# Substitutions in a minibinder against NsrR

The starting design was an 83-residue helical minibinder set against NsrR, an HTH-type transcriptional repressor from Gammaproteobacteria. The structures here were modeled, so every effect on binding is a prediction and not a measurement.

Target sequence: MKLSKQTDYAFRTLIFLGHLPEGQLSTIQHICTYYNISSNHVSKVVMHLVRLGYIEAIRGKGGGIRLCMPAKKISLVDVLKQFETTLKPIDCKEQPCRIIRSCKLKGVLEDALQAFIDTLKPYTLADILDEETRAILLVDK

Starting binder sequence: SARRTGRRPVRMAEEVDGQGALDYVIVQVLIYIEDAEGDEDLREELEEIADTAFDIAENAKSDEEVKENMEKVLAKARELANQ

A model of the two together, with the target as the first chain:
């Protein structure tokens, strides 16, 4: 299974913002500079995270972006599911479905996908933040 | 002091206050572009507005310049999106 670039950037954005002190604002430019990623890609991901309610953008002078919920309440599997719209090993709607639905291969791959999902379920964004990364971000502000 | 192995420290070249105001406008314009799916003429106009916002982000030298230009960008995008 290969995660999309949007999913990767969504996690990177959330991790970056999660390492900041609670309530602290940052910018798309800071994230782009930190990860060496184009602003077009990060801007689009940030827009989706705002629409989904994980991040808020604050208007005007002194504005920016920040998490709008505690990192401990941000489920990794929920984020994954929002950005991986085709999280399926086989898509029966796009192919002849009769054989695929009966196939033992489909069943095995669906079990593997469920195990992947189950592995992520107990984790939140807070579980993947670390003190070393936080110290680096505070020095470079 | 300890450093993370294999990663560079973040380098910030632009003013944070001005860049923060720009983020809100860029996000709003991108939302309008996504909502304009199926209207190619509207999407093209909004994408030109987004390009203007990115140009301001790259070239602005003061918070006042960013704020003034970005309020104009947002107003234009809203006018287009609501017609």
């Amino acid at each position: 299974m290969k995660l999309s670039k949007q999913t990767d950037y969504a996690f990177r954005t959330l991790i970056f913002l999660g390492h900041l002190p609670e309530g602290q604002l940052s910018t798309i430019q800071h994230i782009c500079t930190y990860y060496n990623i184009s602003s077009n890609h990060v801007s689009k991901v940030v827009m989706h995270l705002v629409r989904l309610g994980y991040i808020e953008a604050i208007r005007g002078k002194g504005g920016g972006i920040r998490l709008c919920m505690p990192a401990k309440k941000i489920s990794l599997v929920d984020v994954l599911k929002q950005f991986e719209t085709t999280l399926k090993p086989i898509d029966c709607k796009e192919q002849p479905c009769r054989i695929i639905r009966s196939c033992k291969l489909k069943g095995v791959l669906e079990d593997a996908l469920q195990a992947f999902i189950d592995t992520l379920k107990p984790y939140t964004l807070a579980d993947i933040l670390d003190e070393e990364t936080r110290a680096i971000l505070l020095v470079d502000k | 002091s300890a450093r993370r192995t294999g990663r560079r420290p973040v380098r910030m070249a632009e003013e944070v206050d001005g860049q923060g105001a720009l983020d809100y406008v860029i996000v709003q314009v991108l939302i309008y572009i996504e909502d304009a799916e199926g209207d190619e003429d509207l999407r093209e106009e909004l994408e030109e507005i987004a390009d203007t916002a990115f140009d301001i982000a790259e070239n602005a030298k003061s918070d006042e310049e960013v704020k003034e230009n970005m309020e104009k960008v947002l107003a234009k995008a809203r006018e287009l999106a609501n017609q």

The binder's helix 2 made most of the contacts. Its D23 lay against target T27 and I28, and its Y24 against target A57, I58 and R59. Its V27, L30 and I31 surrounded target M47, while its E34 and D35 formed salt bridges with target R51. From helix 4, binder E71 paired with target R59.

Each mutant was compared with the baseline, the best design so far. All substitutions were in the binder.

## T to V at position 5, G to D at 38, E to Q at 58

None of the original residues touched the target steadily. The mutant was predicted to improve binding and became the baseline. The new side chains also lacked steady contacts, but the pose shifted, bringing binder Q19 against target Q29 and binder L30 against target K44. No single substitution could be credited.

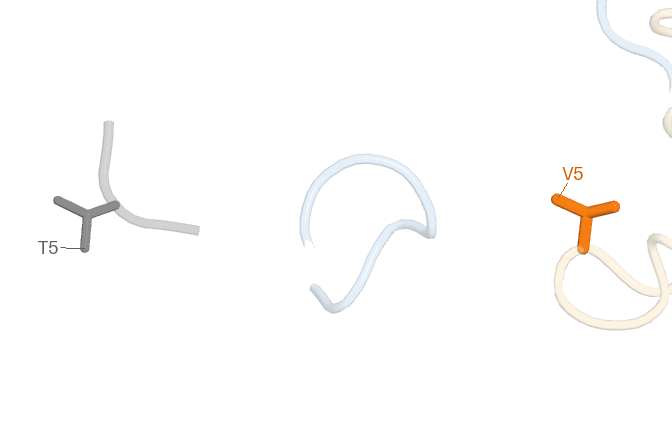
T to V at position 5, old binder overlaid on the new pose, with the old side chain gray, the new orange, and no target residue (blue elsewhere) within range. In every panel, a dashed line is a polar contact in that particular model; only those that persist from model to model count as bonds in the text.

## F to L at position 54, D to S at 55, A to E at 75

Binder F54 grazed target S39, N40 and S43; the other two had no steady partners. Predicted affinity was essentially unchanged, and the baseline stood. None of the replacements engaged the target, suggesting that these positions contributed little in this pose.

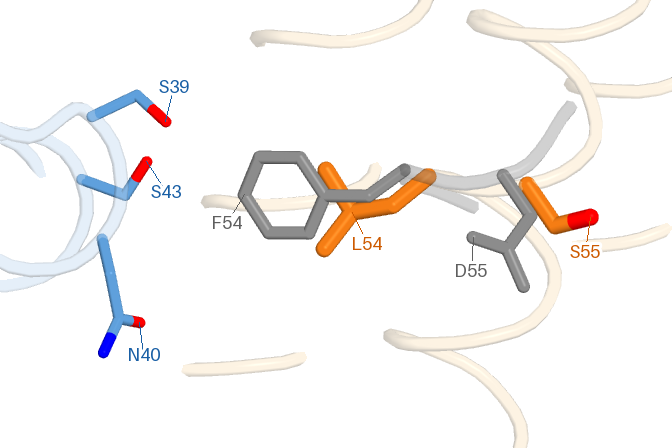
F to L at position 54 and D to S at 55, with target S39, N40 and S43.

## A to S at position 21, F to L at 54

Binder A21 brushed target G60, and F54 had its light contacts. The calculation disfavored the pair. Serine hydrogen-bonded to the backbone of target G60, leucine skimmed target N40, and the pose moved. An added hydrogen bond evidently did not guarantee a gain.

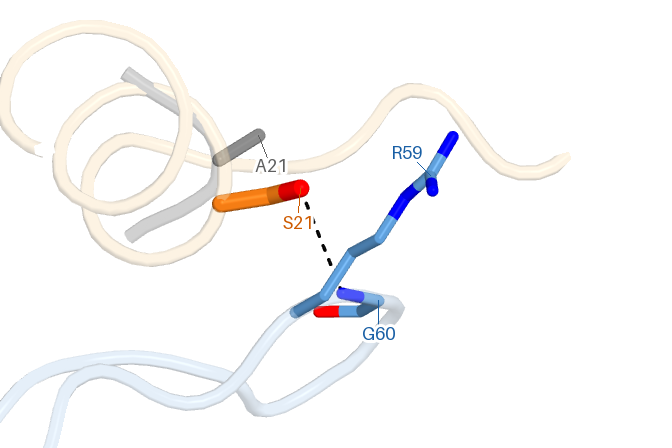
A to S at position 21, with target R59 and G60.

## Y to R at position 24, K to R at 67, R to P at 78

Binder Y24 rested on target A57, I58 and R59, binder K67 grazed target K61, and binder R78 sat near the like-charged target R59. Predicted affinity was far lower, and no reliable pose emerged. Trading an aromatic ring for a positive charge beside target R59 could have been responsible, as could a helix-breaking proline.

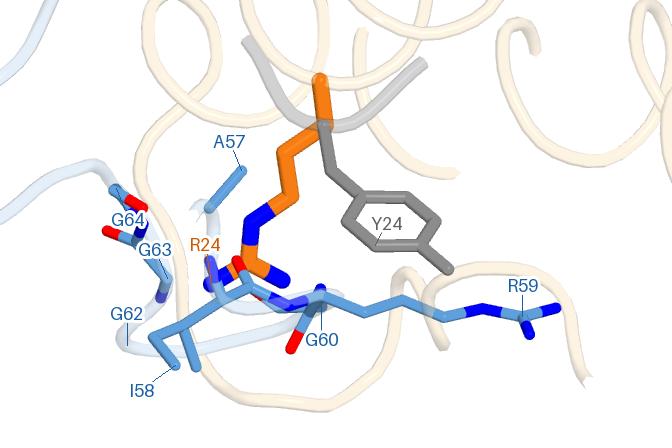
Y to R at position 24, overlaid on the earlier pose, with target A57 to G60 and G62 to G64.

## D to N at position 35, E to P at 71, L to F at 74

Binder D35 and E71 formed salt bridges with target R51 and R59 respectively, and binder L74 barely reached the latter. These substitutions were predicted to weaken binding greatly. Asparagine kept a hydrogen bond to target R51, proline lost contact, and phenylalanine remained peripheral. Losing both charge pairs, or distorting helix 4, may explain the drop.

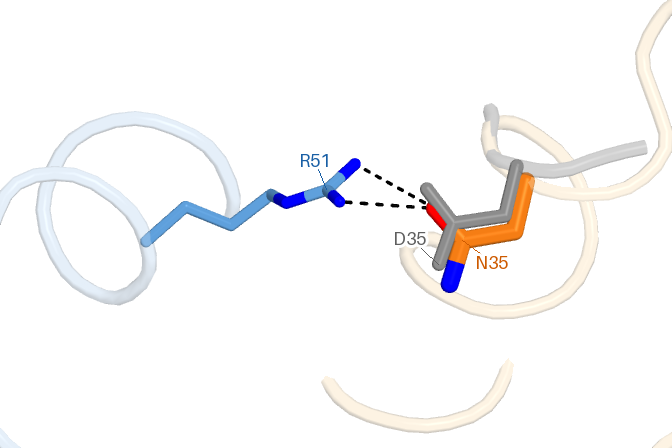
D to N at position 35, with target R51.

## F to L at position 54

Here only F54, which skimmed target S39, N40 and S43, was replaced. Predicted binding stayed about level, and the baseline was kept. Leucine made no steady contact, so the ring seemed dispensable in this pose. This also implicated serine 21, alone or in combination, in the earlier pair's decline.

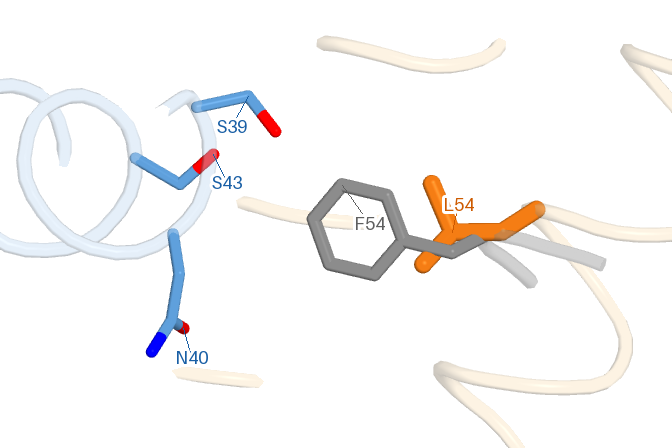
F to L at position 54, with target S39, N40 and S43.

## A to V at position 21, L to H at 74

Binder A21 and L74 lightly touched target G60 and R59 respectively. The mutant was predicted to impair binding. Valine still grazed target G60, histidine hydrogen-bonded to target R59, and binder F54 settled against target N40 and S43. These contacts did not explain the loss.

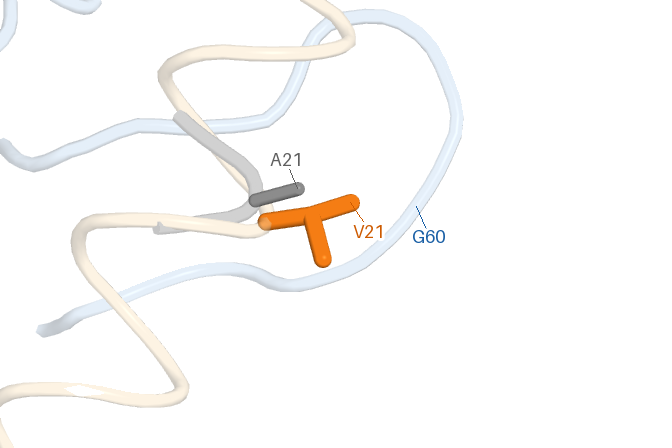
A to V at position 21, with target G60.

## T to I at position 52, A to Q at 57

Neither helix 3 residue had a steady target partner. The calculation favored this mutant, making it the baseline. Binder Q57 hydrogen-bonded to target S39 and S43, while I52 made no steady contact. In the shifted pose, binder E15 replaced E71 as the partner of target R59, binder R78 left that arginine's vicinity, and binder A21 and F54 nestled closer to the target. Glutamine's long, polar side chain plausibly suited the two serines, although its effect was not isolated.

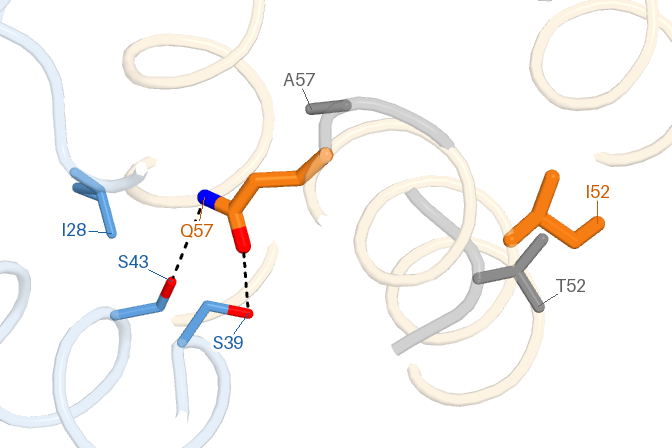
A to Q at position 57 and T to I at 52, old binder overlaid on the new pose, with target I28, S39 and S43.

## Q to L at position 57, V to I at 66

Binder Q57 bonded to both target serines; V66 had no steady contact. Predicted affinity fell sharply. Leucine leaned on target S39, and I66 stayed clear of the target. The binder's E15 salt bridge and its Q58 hydrogen bond to target N40 also disappeared. A side chain unable to hydrogen-bond probably suited this polar patch poorly.

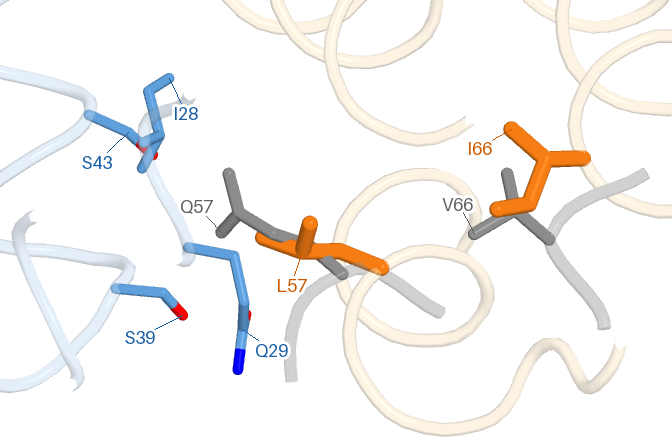
Q to L at position 57 and V to I at 66, with target I28, Q29, S39 and S43.

## F to N at position 54

Binder F54 now lay against target N40 and S43. This substitution was strongly disfavored by the calculation. Asparagine made no steady contact, the pose shifted, and binder Q57 lost both serine bonds. Since leucine had been tolerated in the earlier pose, hydrophobic bulk here may have mattered by holding Q57 in place.

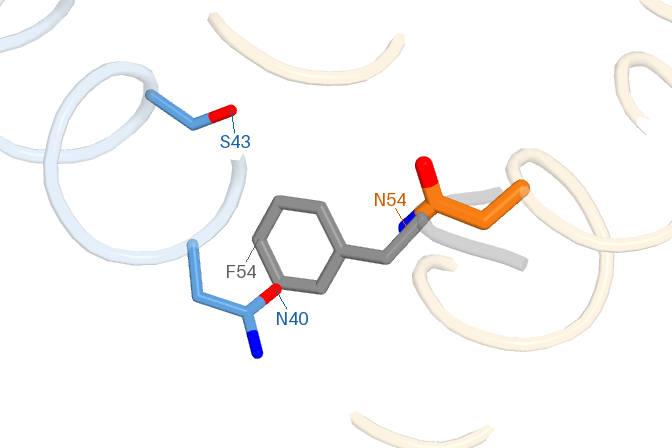
F to N at position 54, with target N40 and S43.

## A to F at position 21, I to R at 26, D to N at 35

Binder A21 sat against target G60, binder I26 brushed target S43, and binder D35 paired with target R51. Together the substitutions were predicted to impair binding severely. Phenylalanine met target R59, arginine hydrogen-bonded to target N40 and S43, and asparagine to target R51. The pose moved, and the salt bridges from binder positions 15 and 35 were gone, perhaps outweighing the new contacts.

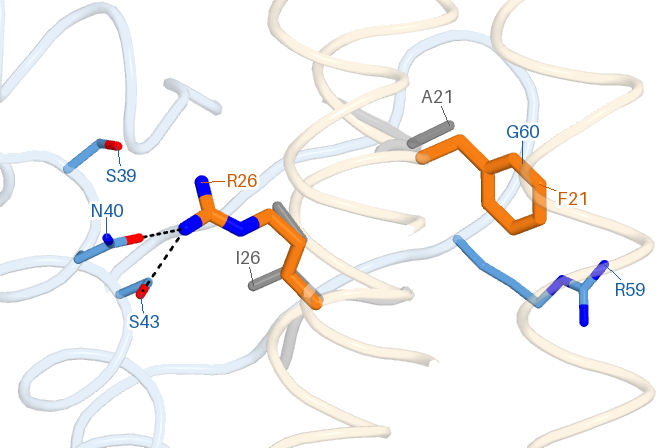
I to R at position 26 and A to F at 21, with target S39, N40, S43, R59 and G60.

## D to N at position 17, Q to F at 57

Binder D17 lay along target K61, and binder Q57 bonded to the two serines. Predicted affinity was much lower. In a shifted pose, asparagine only grazed target G62, phenylalanine rested on target Q29 and S39, and binder Q58 lost its bond to target N40. Like leucine, the ring probably could not replace glutamine's hydrogen bonds, though removing an acid beside a lysine may also have contributed.

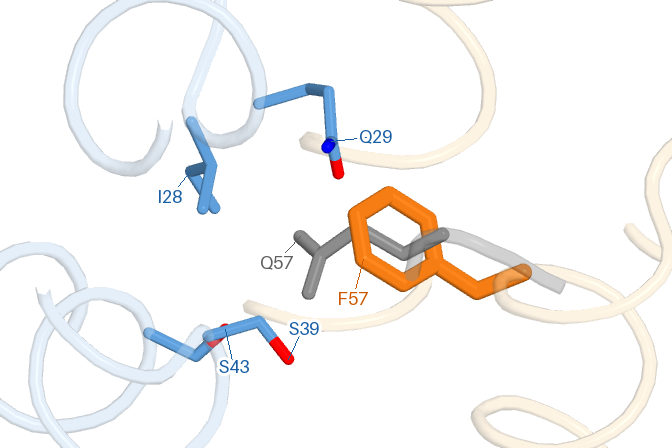
Q to F at position 57, with target I28, Q29, S39 and S43.

## G to T at position 20, L to K at 30

Binder G20 made a backbone-to-backbone hydrogen bond with target G64, and binder L30 touched target S43, K44 and M47. The mutant was predicted to weaken binding drastically and had no dependable pose. Threonine may have crowded the close backbone approach, or lysine may have been repelled by target K44.

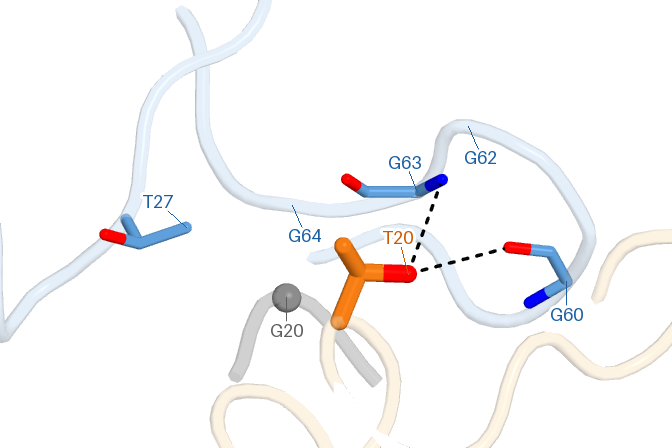
G to T at position 20, with target T27, G60 and G62 to G64.

## P to I at position 9

Binder P9, in helix 1, had no steady target contact. The substitution was predicted to strengthen binding and entered the baseline. Isoleucine made no steady contact either, but binder D17 gained a hydrogen bond to the backbone of target G62. Removing proline may have steadied the helix and the loop after it.

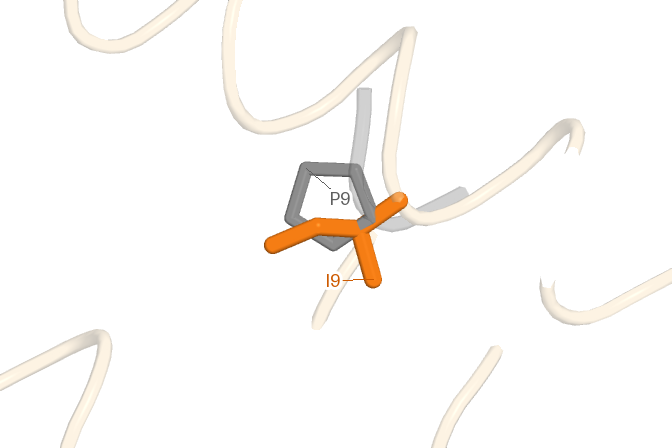
P to I at position 9, with no target residue close enough to draw.

## A to R at position 21

Binder A21 rested against target G60. Predicted affinity hardly changed, so alanine stayed. Arginine hydrogen-bonded to the backbones of target R59 and G62, but binder D17 lost its contacts with target K61 and G62, and binder Q58 its bond to target N40. Gains and losses apparently canceled.

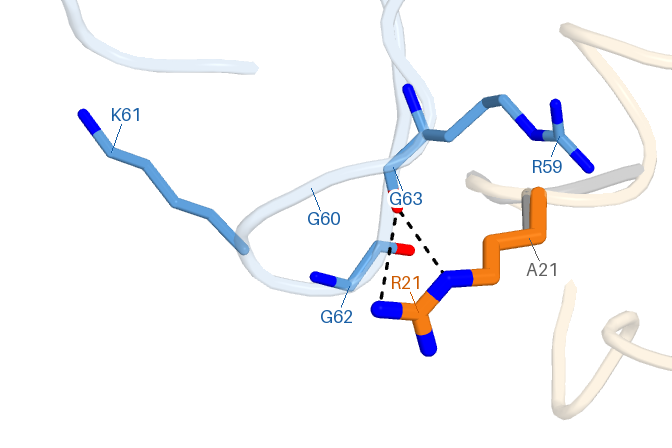
A to R at position 21, with target R59 to G63.

## D to L at position 23

Binder D23 touched target T27 and I28 and hydrogen-bonded to the latter's backbone. The calculation heavily disfavored the substitution. Leucine contacted target I28 and I65 but lost that bond, and neighboring contacts rearranged. Hydrophobic packing probably could not compensate for leaving the backbone group without its partner.

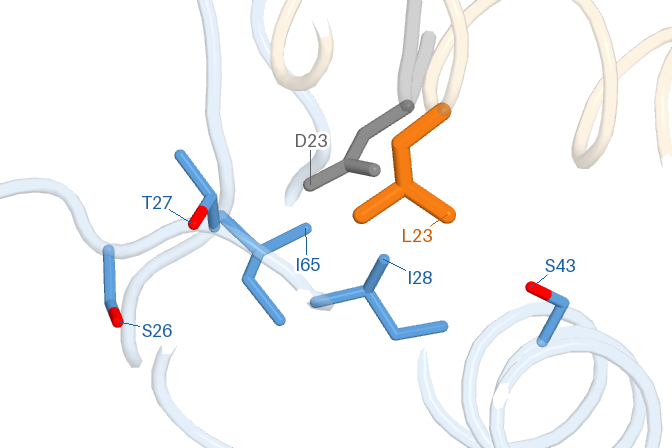
D to L at position 23, with target S26, T27, I28, S43 and I65.

## E to S at position 15, A to R at 21

Binder E15 paired with target R59, and binder A21 touched target G60. The calculation showed no appreciable change, and the baseline remained. Serine barely reached target R59, while arginine bonded to its backbone and again displaced the contacts of binder D17. The salt bridge thus seemed dispensable, at least with arginine at 21.

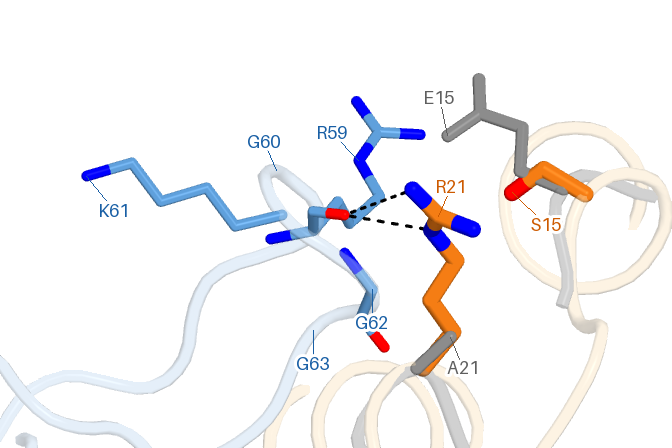
A to R at position 21 and E to S at 15, with target R59 to G63.

## The final design and what the predictions favored

The best design carried V5, I9, D38, I52, Q57 and Q58. Its modeled interface was confident, and its predicted affinity was far higher than at the start.

Final binder sequence: SARRVGRRIVRMAEEVDGQGALDYVIVQVLIYIEDAEDDEDLREELEEIADIAFDIQQNAKSDEEVKENMEKVLAKARELANQ

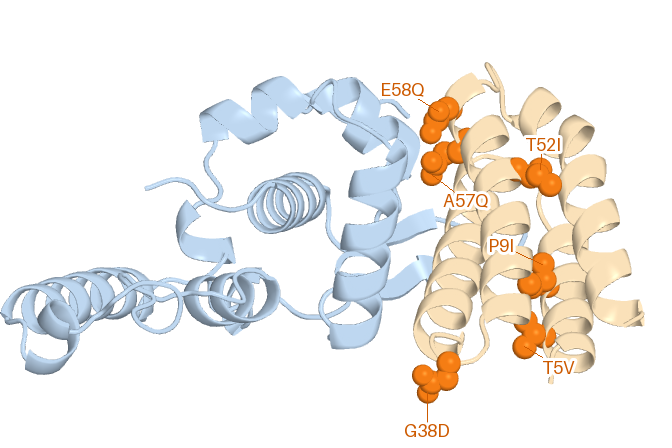
The final complex, target pale blue and binder pale orange, with side chains that differ from the start as orange spheres.

The predictions favored a helix 2 with glycine at 20 against target G64, aspartate at 23 for the backbone of target I28, and an aromatic at 24 along target A57 to R59. Hydrophobic residues at binder positions 27, 30 and 31 covered target M47, and acids at 34 and 35 met target R51. Only position 23 among these was tested alone.

On helix 3, the calculation favored hydrophobic bulk at 54 and glutamines at 57 and 58, facing target S39, N40 and S43. Away from the interface, it preferred isoleucine to proline at 9. It argued against hydrophobic replacements at 23 or 57 and asparagine at 54 and, less directly, against new helical prolines or losing the acid at 35.